Designing an antibody Fv against an archaeal GYD family protein

Our starting design is an antibody Fv that sits across a helix of an archaeal GYD family protein and the loops and strands beside it. All the structures and binding outcomes here are computed, and none is measured.

The target: MFVVLGNWTEQGIKNVKDAPNRAKVAKDMVEKAGGKMQTFYTLGKCDFVSIIELPKEDDVMAILLCLGSMGNVRTITMKAWSESQVAKMLATPHP

The starting Fv: VH: QVQLKESGPGLVAPSQSLSITCTVSGFSLTDYAVHWVRQPPGKGLEWLGVIWVSGSTDYNSALMSRLSINRDNSKSQVFLKLNSLQTDDTAIYYCARGPEGNYNTLAYWGQGTLVTVSA VL: DIQMTQSPASLSASVGETVTITCRASENISDNLAWYQHKQGKSPQLLVYNADTLAEGVPSRFSGSGSGTQFSLKINSLQPEDFGSYYCQHQYRTPFTFGGGTKLEIK

Here is the predicted structure of the unmutated complex.
Amino acid sequence: MFVVLGNWTEQGIKNVKDAPNRAKVAKDMVEKAGGKMQTFYTLGKCDFVSIIELPKEDDVMAILLCLGSMGNVRTITMKAWSESQVAKMLATPHP
Amino acid sequence: QVQLKESGPGLVAPSQSLSITCTVSGFSLTDYAVHWVRQPPGKGLEWLGVIWVSGSTDYNSALMSRLSINRDNSKSQVFLKLNSLQTDDTAIYYCARGPEGNYNTLAYWGQGTLVTVSA
Amino acid sequence: DIQMTQSPASLSASVGETVTITCRASENISDNLAWYQHKQGKSPQLLVYNADTLAEGVPSRFSGSGSGTQFSLKINSLQPEDFGSYYCQHQYRTPFTFGGGTKLEIK
């Protein structure tokens, strides 16, 4: 799972009417890779936050590079684990 | 509990159109893509198409001129339409969904509905 | 489109034997491959995804392997409930085609 913090570039905000279509393109890329994407538009330091699940985590790099090359967004990406995933990790003994 | 259920016409004449409804429960169509698969008698599984969470669709290349997939998210229904039916369109038709975390593998299937195309 | 070639088309085996079914992709699909069991009168059941990961609830006598273009499903110590048809399917890009299937019959 990845948490993606996004900001519009100058190009991205000037053409903000296209944001729903751009989000659909991004969502399609993630879905075709076997994943799931949710996006929330925010006020404050970030313009949007996306939650991305991918069965192959390396696919996140290809997707983010493709989206970034379109010039509308810049992102900061963090790998993330759910509460239940962390609980599972803590319940598993490690040497 | 995740469930999918197909409902179709049973018997249809050649040259007519087939309409099958997949009714889903236990999940939202805004969260999961739904795939369609069929199996003709004595033959293997054939992937027909998918409606993505976004509403976009992709289809089997051999059938794409005759096939459409639509949905009504408020009714939790996905619709398969196949035009210009031929007798070799006789098959069991399934709708299916992926599990969380790997959304293009088909972990949840409906029971299937048999459609016979016969004069 | 990516073609999935599955072999053998049919296979006879006795309870307790070990069998292997193979699937070849016409292109490199990495590990984007799933295996299904389909018994007559029932819906297909997912066995393996990502080439080698068992689906929840699937007995450990099933195992998948391979990557790239060559893939295998191995069933150790066959049980009476394992007889039926088996299909591979890729998830690399649409259309997500199936292999032609393997019918596994009791000897």

Numbering runs sequentially along each chain, and binder residues are marked VH or VL. CDR-H2 lies along the target's helix, meeting Lys24, Asp28, Glu31 and Lys32. CDR-H3 covers the target's Gly34–Gly35 turn and reaches Lys36, Glu53 and Pro55, while aspartates in CDR-H1 and CDR-L1 pair with target Lys36 and Lys56. Each step alters the parent, meaning the best design so far, and is compared with it.

We begin with VL Thr94 to Leu, in CDR-L3, where the threonine has no steady contact with the target. This is predicted to be an improvement. The leucine packs against target Lys32, probably because its longer, nonpolar side chain can reach the hydrocarbon stem of the lysine. It is carried forward.

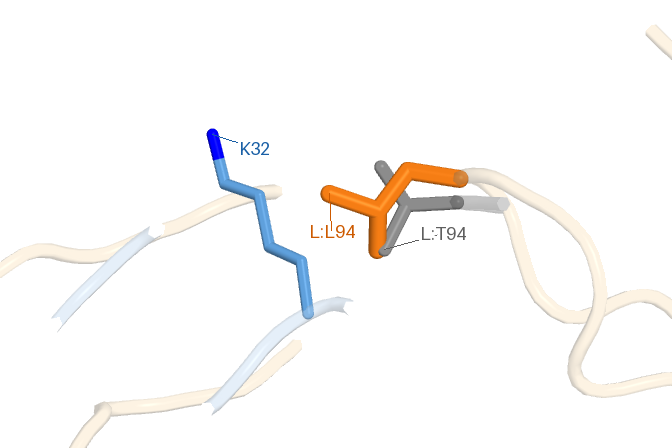
VL Thr94 to Leu beside target Lys32, with the old side chain gray, the new one orange and the target blue. In every panel, a dashed line is a polar contact in that particular model; the description keeps to bonds found in a majority of the models.

Next comes VH Asn102 to Tyr, at a CDR-H3 position that rests on target Pro55. The change appears to compromise predicted binding severely. No reliable pose emerges, so there are no new contacts to read. Aromatic rings often stack well on proline, but the loop as it stands may not present this one suitably.

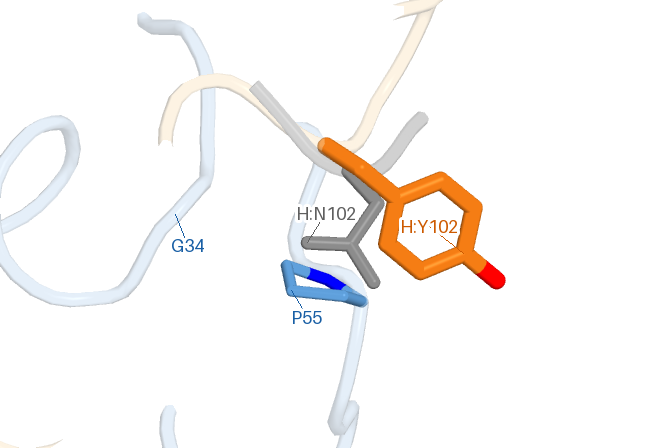
VH Asn102 to Tyr, overlaid on the parent's pose near target Gly34 and Pro55.

VL Asp31 to Glu lengthens the CDR-L1 side chain that forms a salt bridge with target Lys56. The variant is predicted to underperform the parent by a wide margin, and its placement is uncertain. Since the charge is unchanged, the reach of the carboxylate seems to matter.

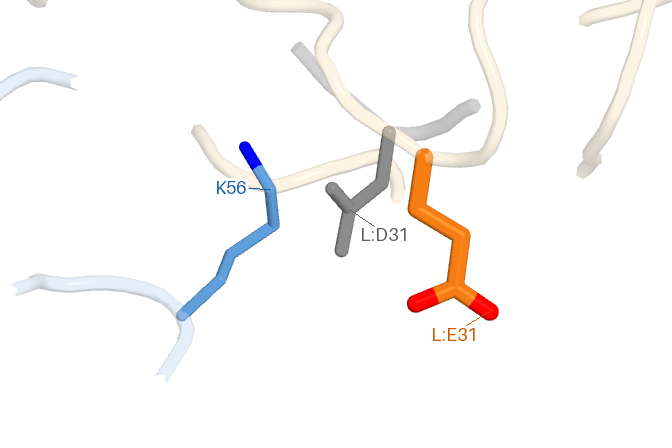
VL Asp31 to Glu with target Lys56.

VH Asp31 to Ile alters the CDR-H1 salt bridge partner of target Lys36. The computed verdict is strongly destabilizing for binding. The model settles on no clear complex, plausibly because isoleucine offers the lysine no countercharge.

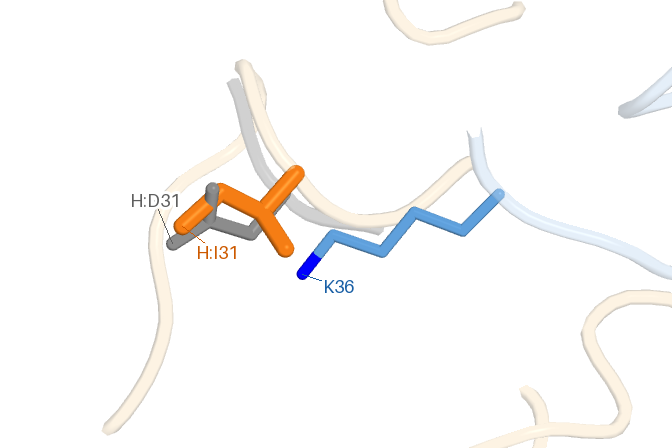
VH Asp31 to Ile, overlaid on the parent's pose near target Lys36.

In CDR-H3, VH Asn104 hydrogen bonds to the backbone of target Glu31 and Lys32 and lies against Gly34. For Asn104 to Tyr, the predicted outcome is a large loss, with no dependable pose. A small amide suits the exposed backbone at a helix end, and a ring probably cannot take over that role.

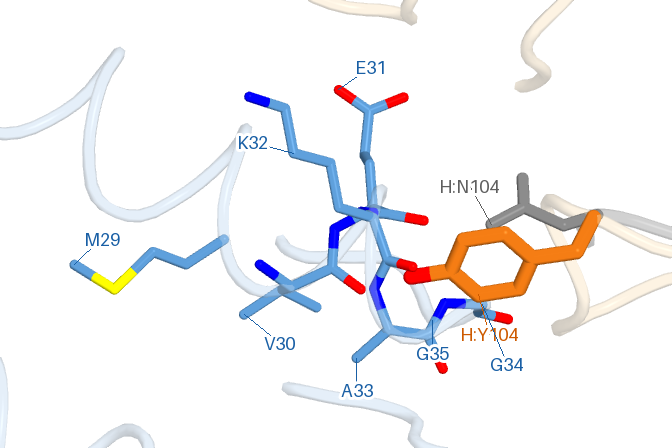
VH Asn104 to Tyr, overlaid on the parent's pose beside target Met29 through Gly35.

VH Trp52, in CDR-H2, lies against target Glu31 and Lys32. After Trp52 to His, the binder is predicted to bind more tightly. The histidine packs only on Glu31, and its neighbors rearrange. VH Val53 gives up its packing and backbone hydrogen bond with target Glu31 to lie against Lys36. VH Ser54 switches its hydrogen bond from target Asp28 to Glu31, and the backbone of VH Asp31 bonds to target Lys36. The smaller ring may let the loops settle differently. This design becomes the parent.

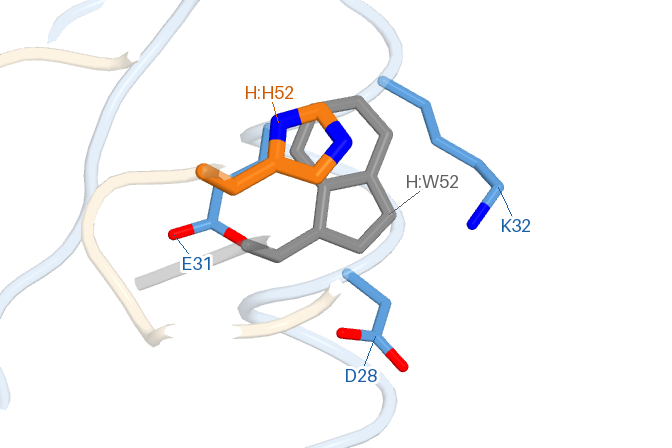
VH Trp52 to His with target Asp28, Glu31 and Lys32.

The next step combines VH His52 to Trp, Asn102 to Tyr and Thr105 to Val. The first two positions touch target Glu31 and Pro55, respectively, while the third has no steady partner. The set is expected to be a major setback, and it yields no trustworthy pose. In effect, this is the earlier Tyr102 variant plus VH Val105, which does not rescue it.

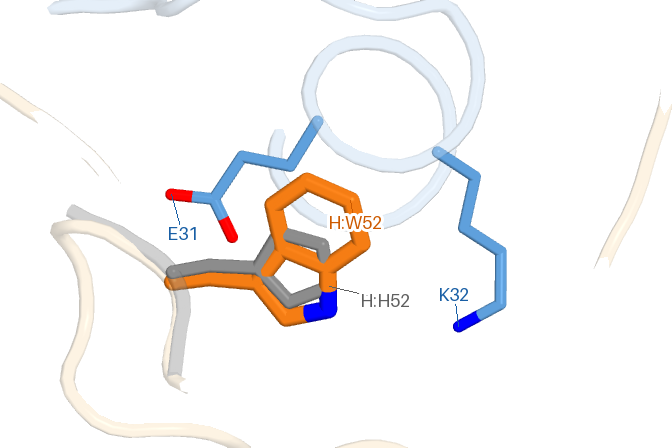
VH His52 to Trp, overlaid on the parent's pose near target Glu31 and Lys32.

Now VH Asn102 to Tyr is tried alone in the His52 parent, where the asparagine still meets target Pro55. It appears to weaken modelled binding sharply. The Fv cannot be placed with confidence, which suggests that a smaller residue at VH 52 does not help accommodate the tyrosine.

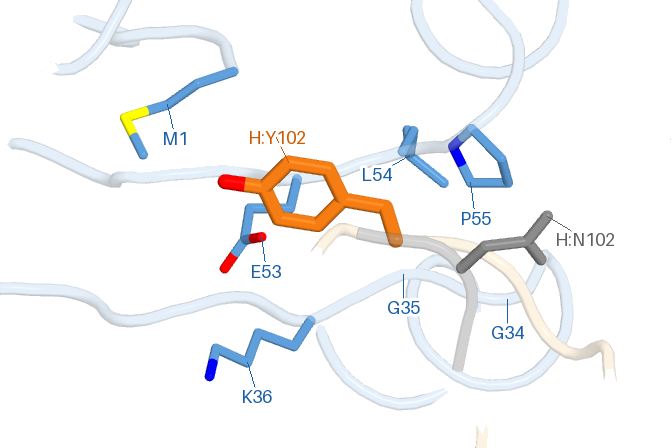
VH Asn102 to Tyr, overlaid on the parent's pose near target Gly34, Glu53 and Pro55.

VH Tyr103 to Trp changes a central CDR-H3 residue. The tyrosine packs on target Gly34, Gly35, Lys36 and Glu53, hydrogen bonds to Glu53, and bonds backbone to backbone with Gly34. The variant is predicted to fall far below the parent, with no convincing pose. Tryptophan is bulkier and lacks the hydroxyl, so both fit and hydrogen bonding may suffer.

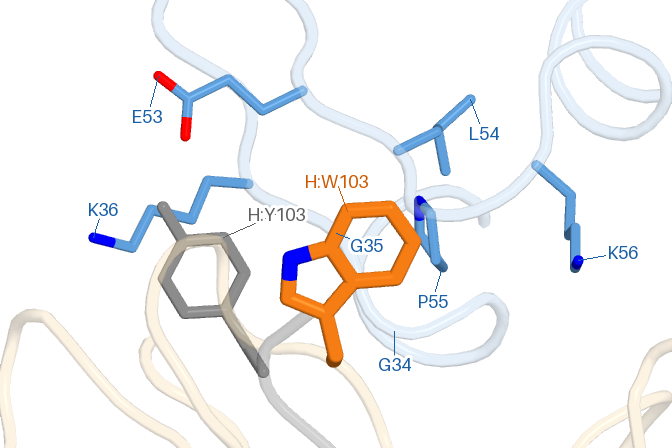
VH Tyr103 to Trp with target Gly34, Gly35, Lys36 and Glu53.

VH His52 to Trp and Asn102 to Tyr, at the contacts with target Glu31 and Pro55, are now joined by VL Arg93 to Tyr, a CDR-L3 position without a steady contact. The predicted verdict is heavily destabilizing for binding. The pose is unresolved, so VL Tyr93 does not rescue this pairing either.

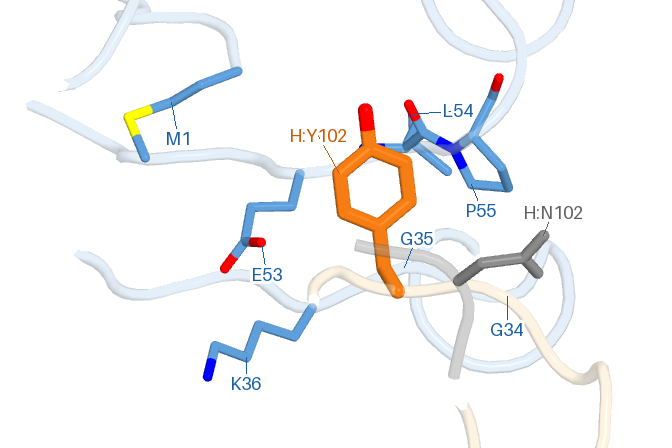
VH Asn102 to Tyr, overlaid on the parent's pose near target Gly34, Glu53 and Pro55.

Another set brings together VH Gly101 to Leu, VH Asn104 to Ser and VL Phe96 to Trp. The glycine grazes target Gly34, Glu53, Leu54 and Pro55, the asparagine holds the helix backbone, and the phenylalanine brushes target Lys32. The computed outcome is a steep loss, without a reliable complex. Crowding or lost backbone bonds could explain it, but we cannot single out one change.

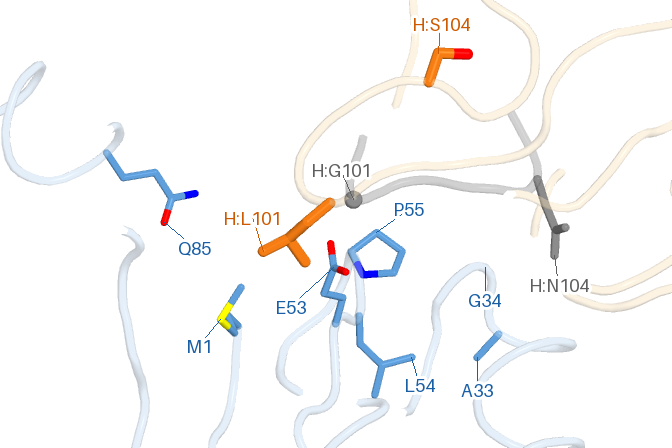
VH Gly101 to Leu and Asn104 to Ser, overlaid on the parent's pose near target Gly34, Glu53 and Pro55.

Consider VH Asp31 to His, VH His52 to Lys and VL Asp31 to Tyr, whose old residues engage target Lys36, Glu31 and Lys56, respectively. After these changes, the binder is expected to bind much more loosely, and no firm pose is found. Removing acids that face lysines is a plausible cause, although the effects cannot be separated.

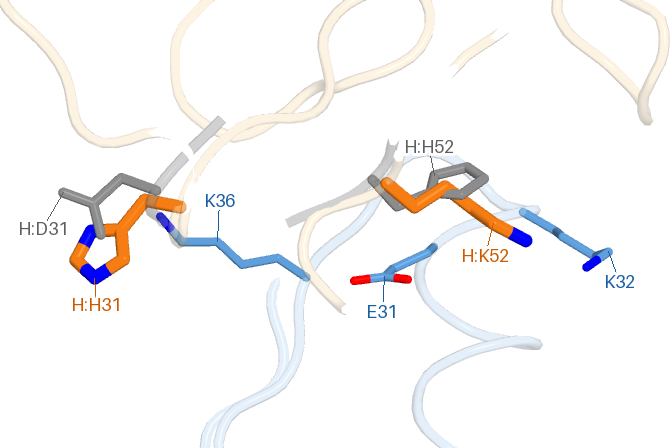
VH His52 to Lys and Asp31 to His, overlaid on the parent's pose near target Glu31, Lys32 and Lys36.

We turn to VH His52 to Trp, Pro99 to Ile and Asn102 to Tyr. The histidine touches target Glu31 and the asparagine Pro55, while the proline, in CDR-H3, has no steady contact. This set is predicted to be an improvement. VH Trp52 again spans target Glu31 and Lys32, and VH Tyr102 packs on Pro55. VH Val53 returns to target Glu31, VH Ser54 packs on Lys24, and the contacts gained with His52 are lost.

The design differs from our first Tyr102 variant only by VH Ile99, which itself makes no steady contact. We can infer an indirect effect: replacing the rigid proline may let CDR-H3 seat the tyrosine. All three changes are carried forward.

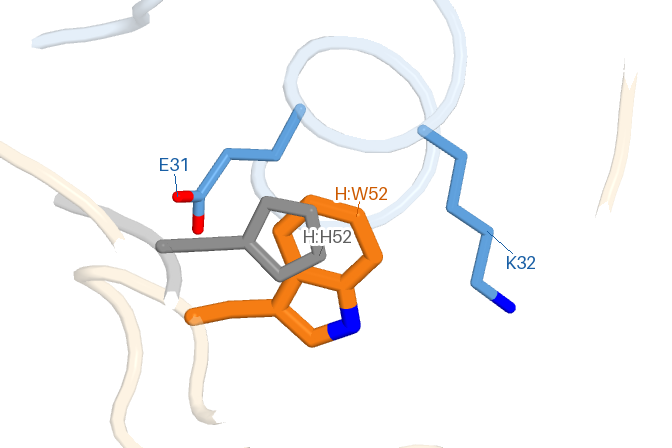
VH His52 to Trp with target Glu31 and Lys32.

VH Asn104 to Asp alters the residue that now bonds to the backbone of target Glu31 and rests on Gly34. The change appears to compromise predicted binding badly, leaving no credible pose. Aspartate has nearly the same shape, but its side chain cannot donate a hydrogen bond, and the carbonyls at a helix end probably repel its charge.

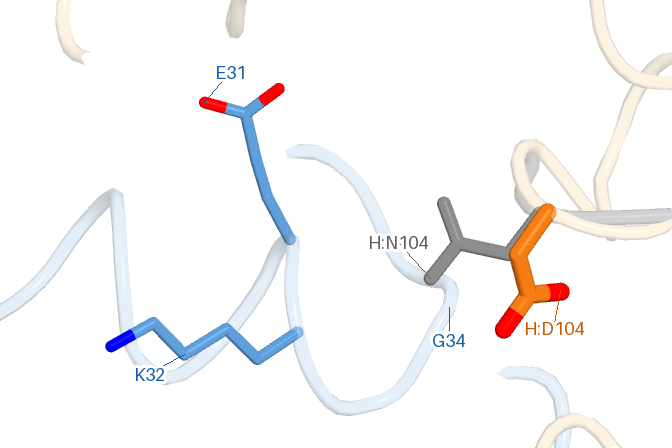
VH Asn104 to Asp, overlaid on the parent's pose near target Glu31, Lys32 and Gly34.

Next are VH Ser54 to Leu, VH Thr105 to Lys and VL Leu94 to Lys. The serine packs on target Lys24 and Lys27 and hydrogen bonds to Asp28 and, through its backbone, Glu31. The threonine has no steady partner, and the leucine covers target Lys32. The set is predicted to underperform the parent greatly, with no settled pose. Losing the serine hydroxyl and setting lysine against lysine are both possible causes.

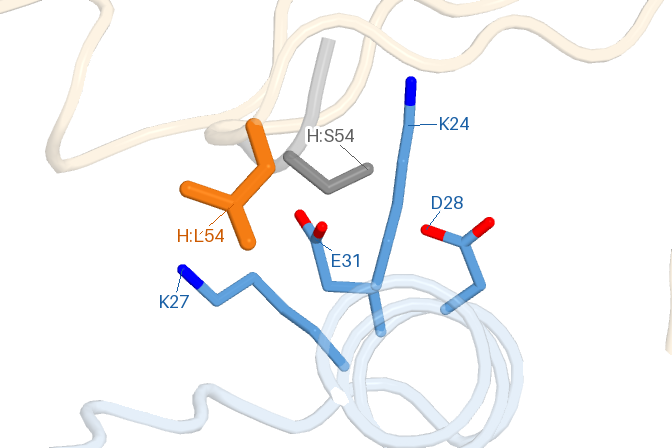
VH Ser54 to Leu, overlaid on the parent's pose near target Lys24, Lys27, Asp28 and Glu31.

VH Tyr102 to Leu puts a branched side chain where the ring meets target Pro55. The modelled verdict is strongly destabilizing for binding, and the complex is poorly defined. Hydrophobicity alone seems insufficient, and this version of the loop may need a flat ring against the proline.

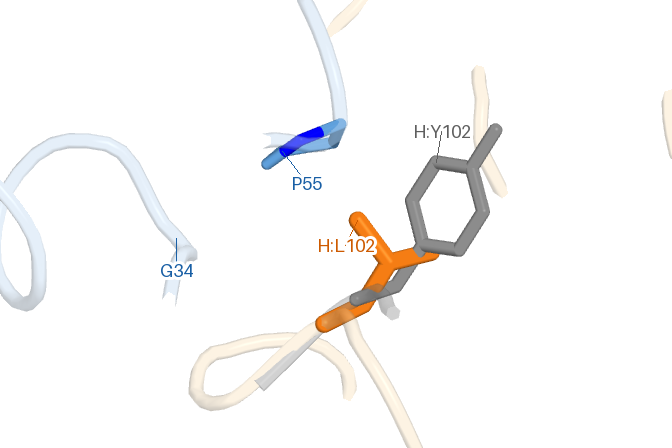
VH Tyr102 to Leu, overlaid on the parent's pose near target Gly34 and Pro55.

Now take VH Ala33 to Val, VH Asp58 to Gly and VL Leu94 to Pro. In this parent, the alanine only brushes target Glu31 and the aspartate Lys32, while the leucine packs on Lys32. The predicted outcome is a large loss. VL Pro94 still meets that lysine, but neither VH Val33 nor Gly58 has a steady contact. VH Val53 and Ser54 lose their packing on target Glu31 and Lys24, respectively. CDR-H2 seems to loosen, though no single change can be blamed.

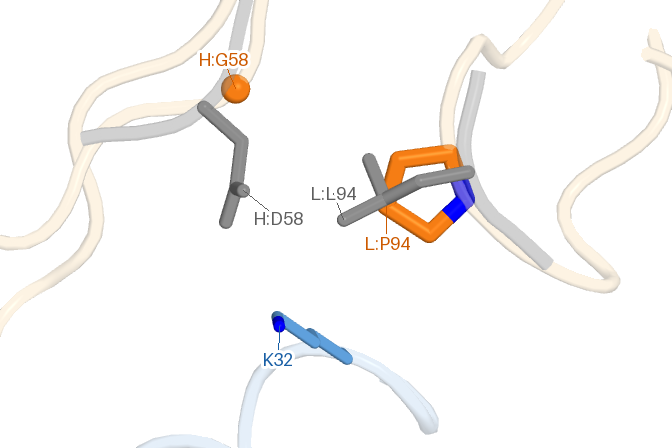
VL Leu94 to Pro and VH Asp58 to Gly with target Lys32.

The best design overall therefore differs from the start by VL Thr94 to Leu, VH Pro99 to Ile and VH Asn102 to Tyr. It is predicted to bind far better than the start, with moderate confidence in its interface.

Its sequence: VH: QVQLKESGPGLVAPSQSLSITCTVSGFSLTDYAVHWVRQPPGKGLEWLGVIWVSGSTDYNSALMSRLSINRDNSKSQVFLKLNSLQTDDTAIYYCARGIEGYYNTLAYWGQGTLVTVSA VL: DIQMTQSPASLSASVGETVTITCRASENISDNLAWYQHKQGKSPQLLVYNADTLAEGVPSRFSGSGSGTQFSLKINSLQPEDFGSYYCQHQYRLPFTFGGGTKLEIK

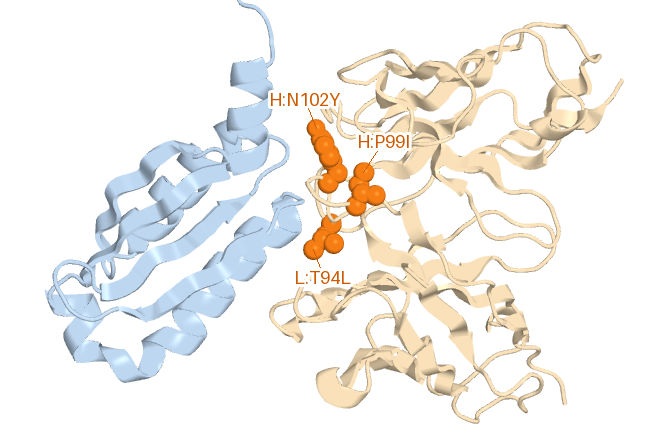
The final complex, with the target pale blue, the binder pale orange and side chains that differ from the start as orange spheres.

What does this target want? Along its helix, the predictions favor nonpolar packing on Lys32 from VL Leu94 and a ring at VH 52 against Glu31, with VH Ser54 and Ser56 bonding to Asp28. At the helix end and turn, they favor the neutral amide of VH Asn104 and the ring and hydroxyl of VH Tyr103. Target Lys36 and Lys56 are best met by the aspartates at VH 31 and VL 31. Over target Pro55, VH Tyr102 is favored, but only in company with VH Ile99.

The predictions argue against bulk or negative charge at VH 104, tryptophan at VH 103, leucine at VH 102, and tyrosine there while VH Pro99 remains. They also disfavor replacing either lysine-facing aspartate, even with glutamate in the case of VL 31.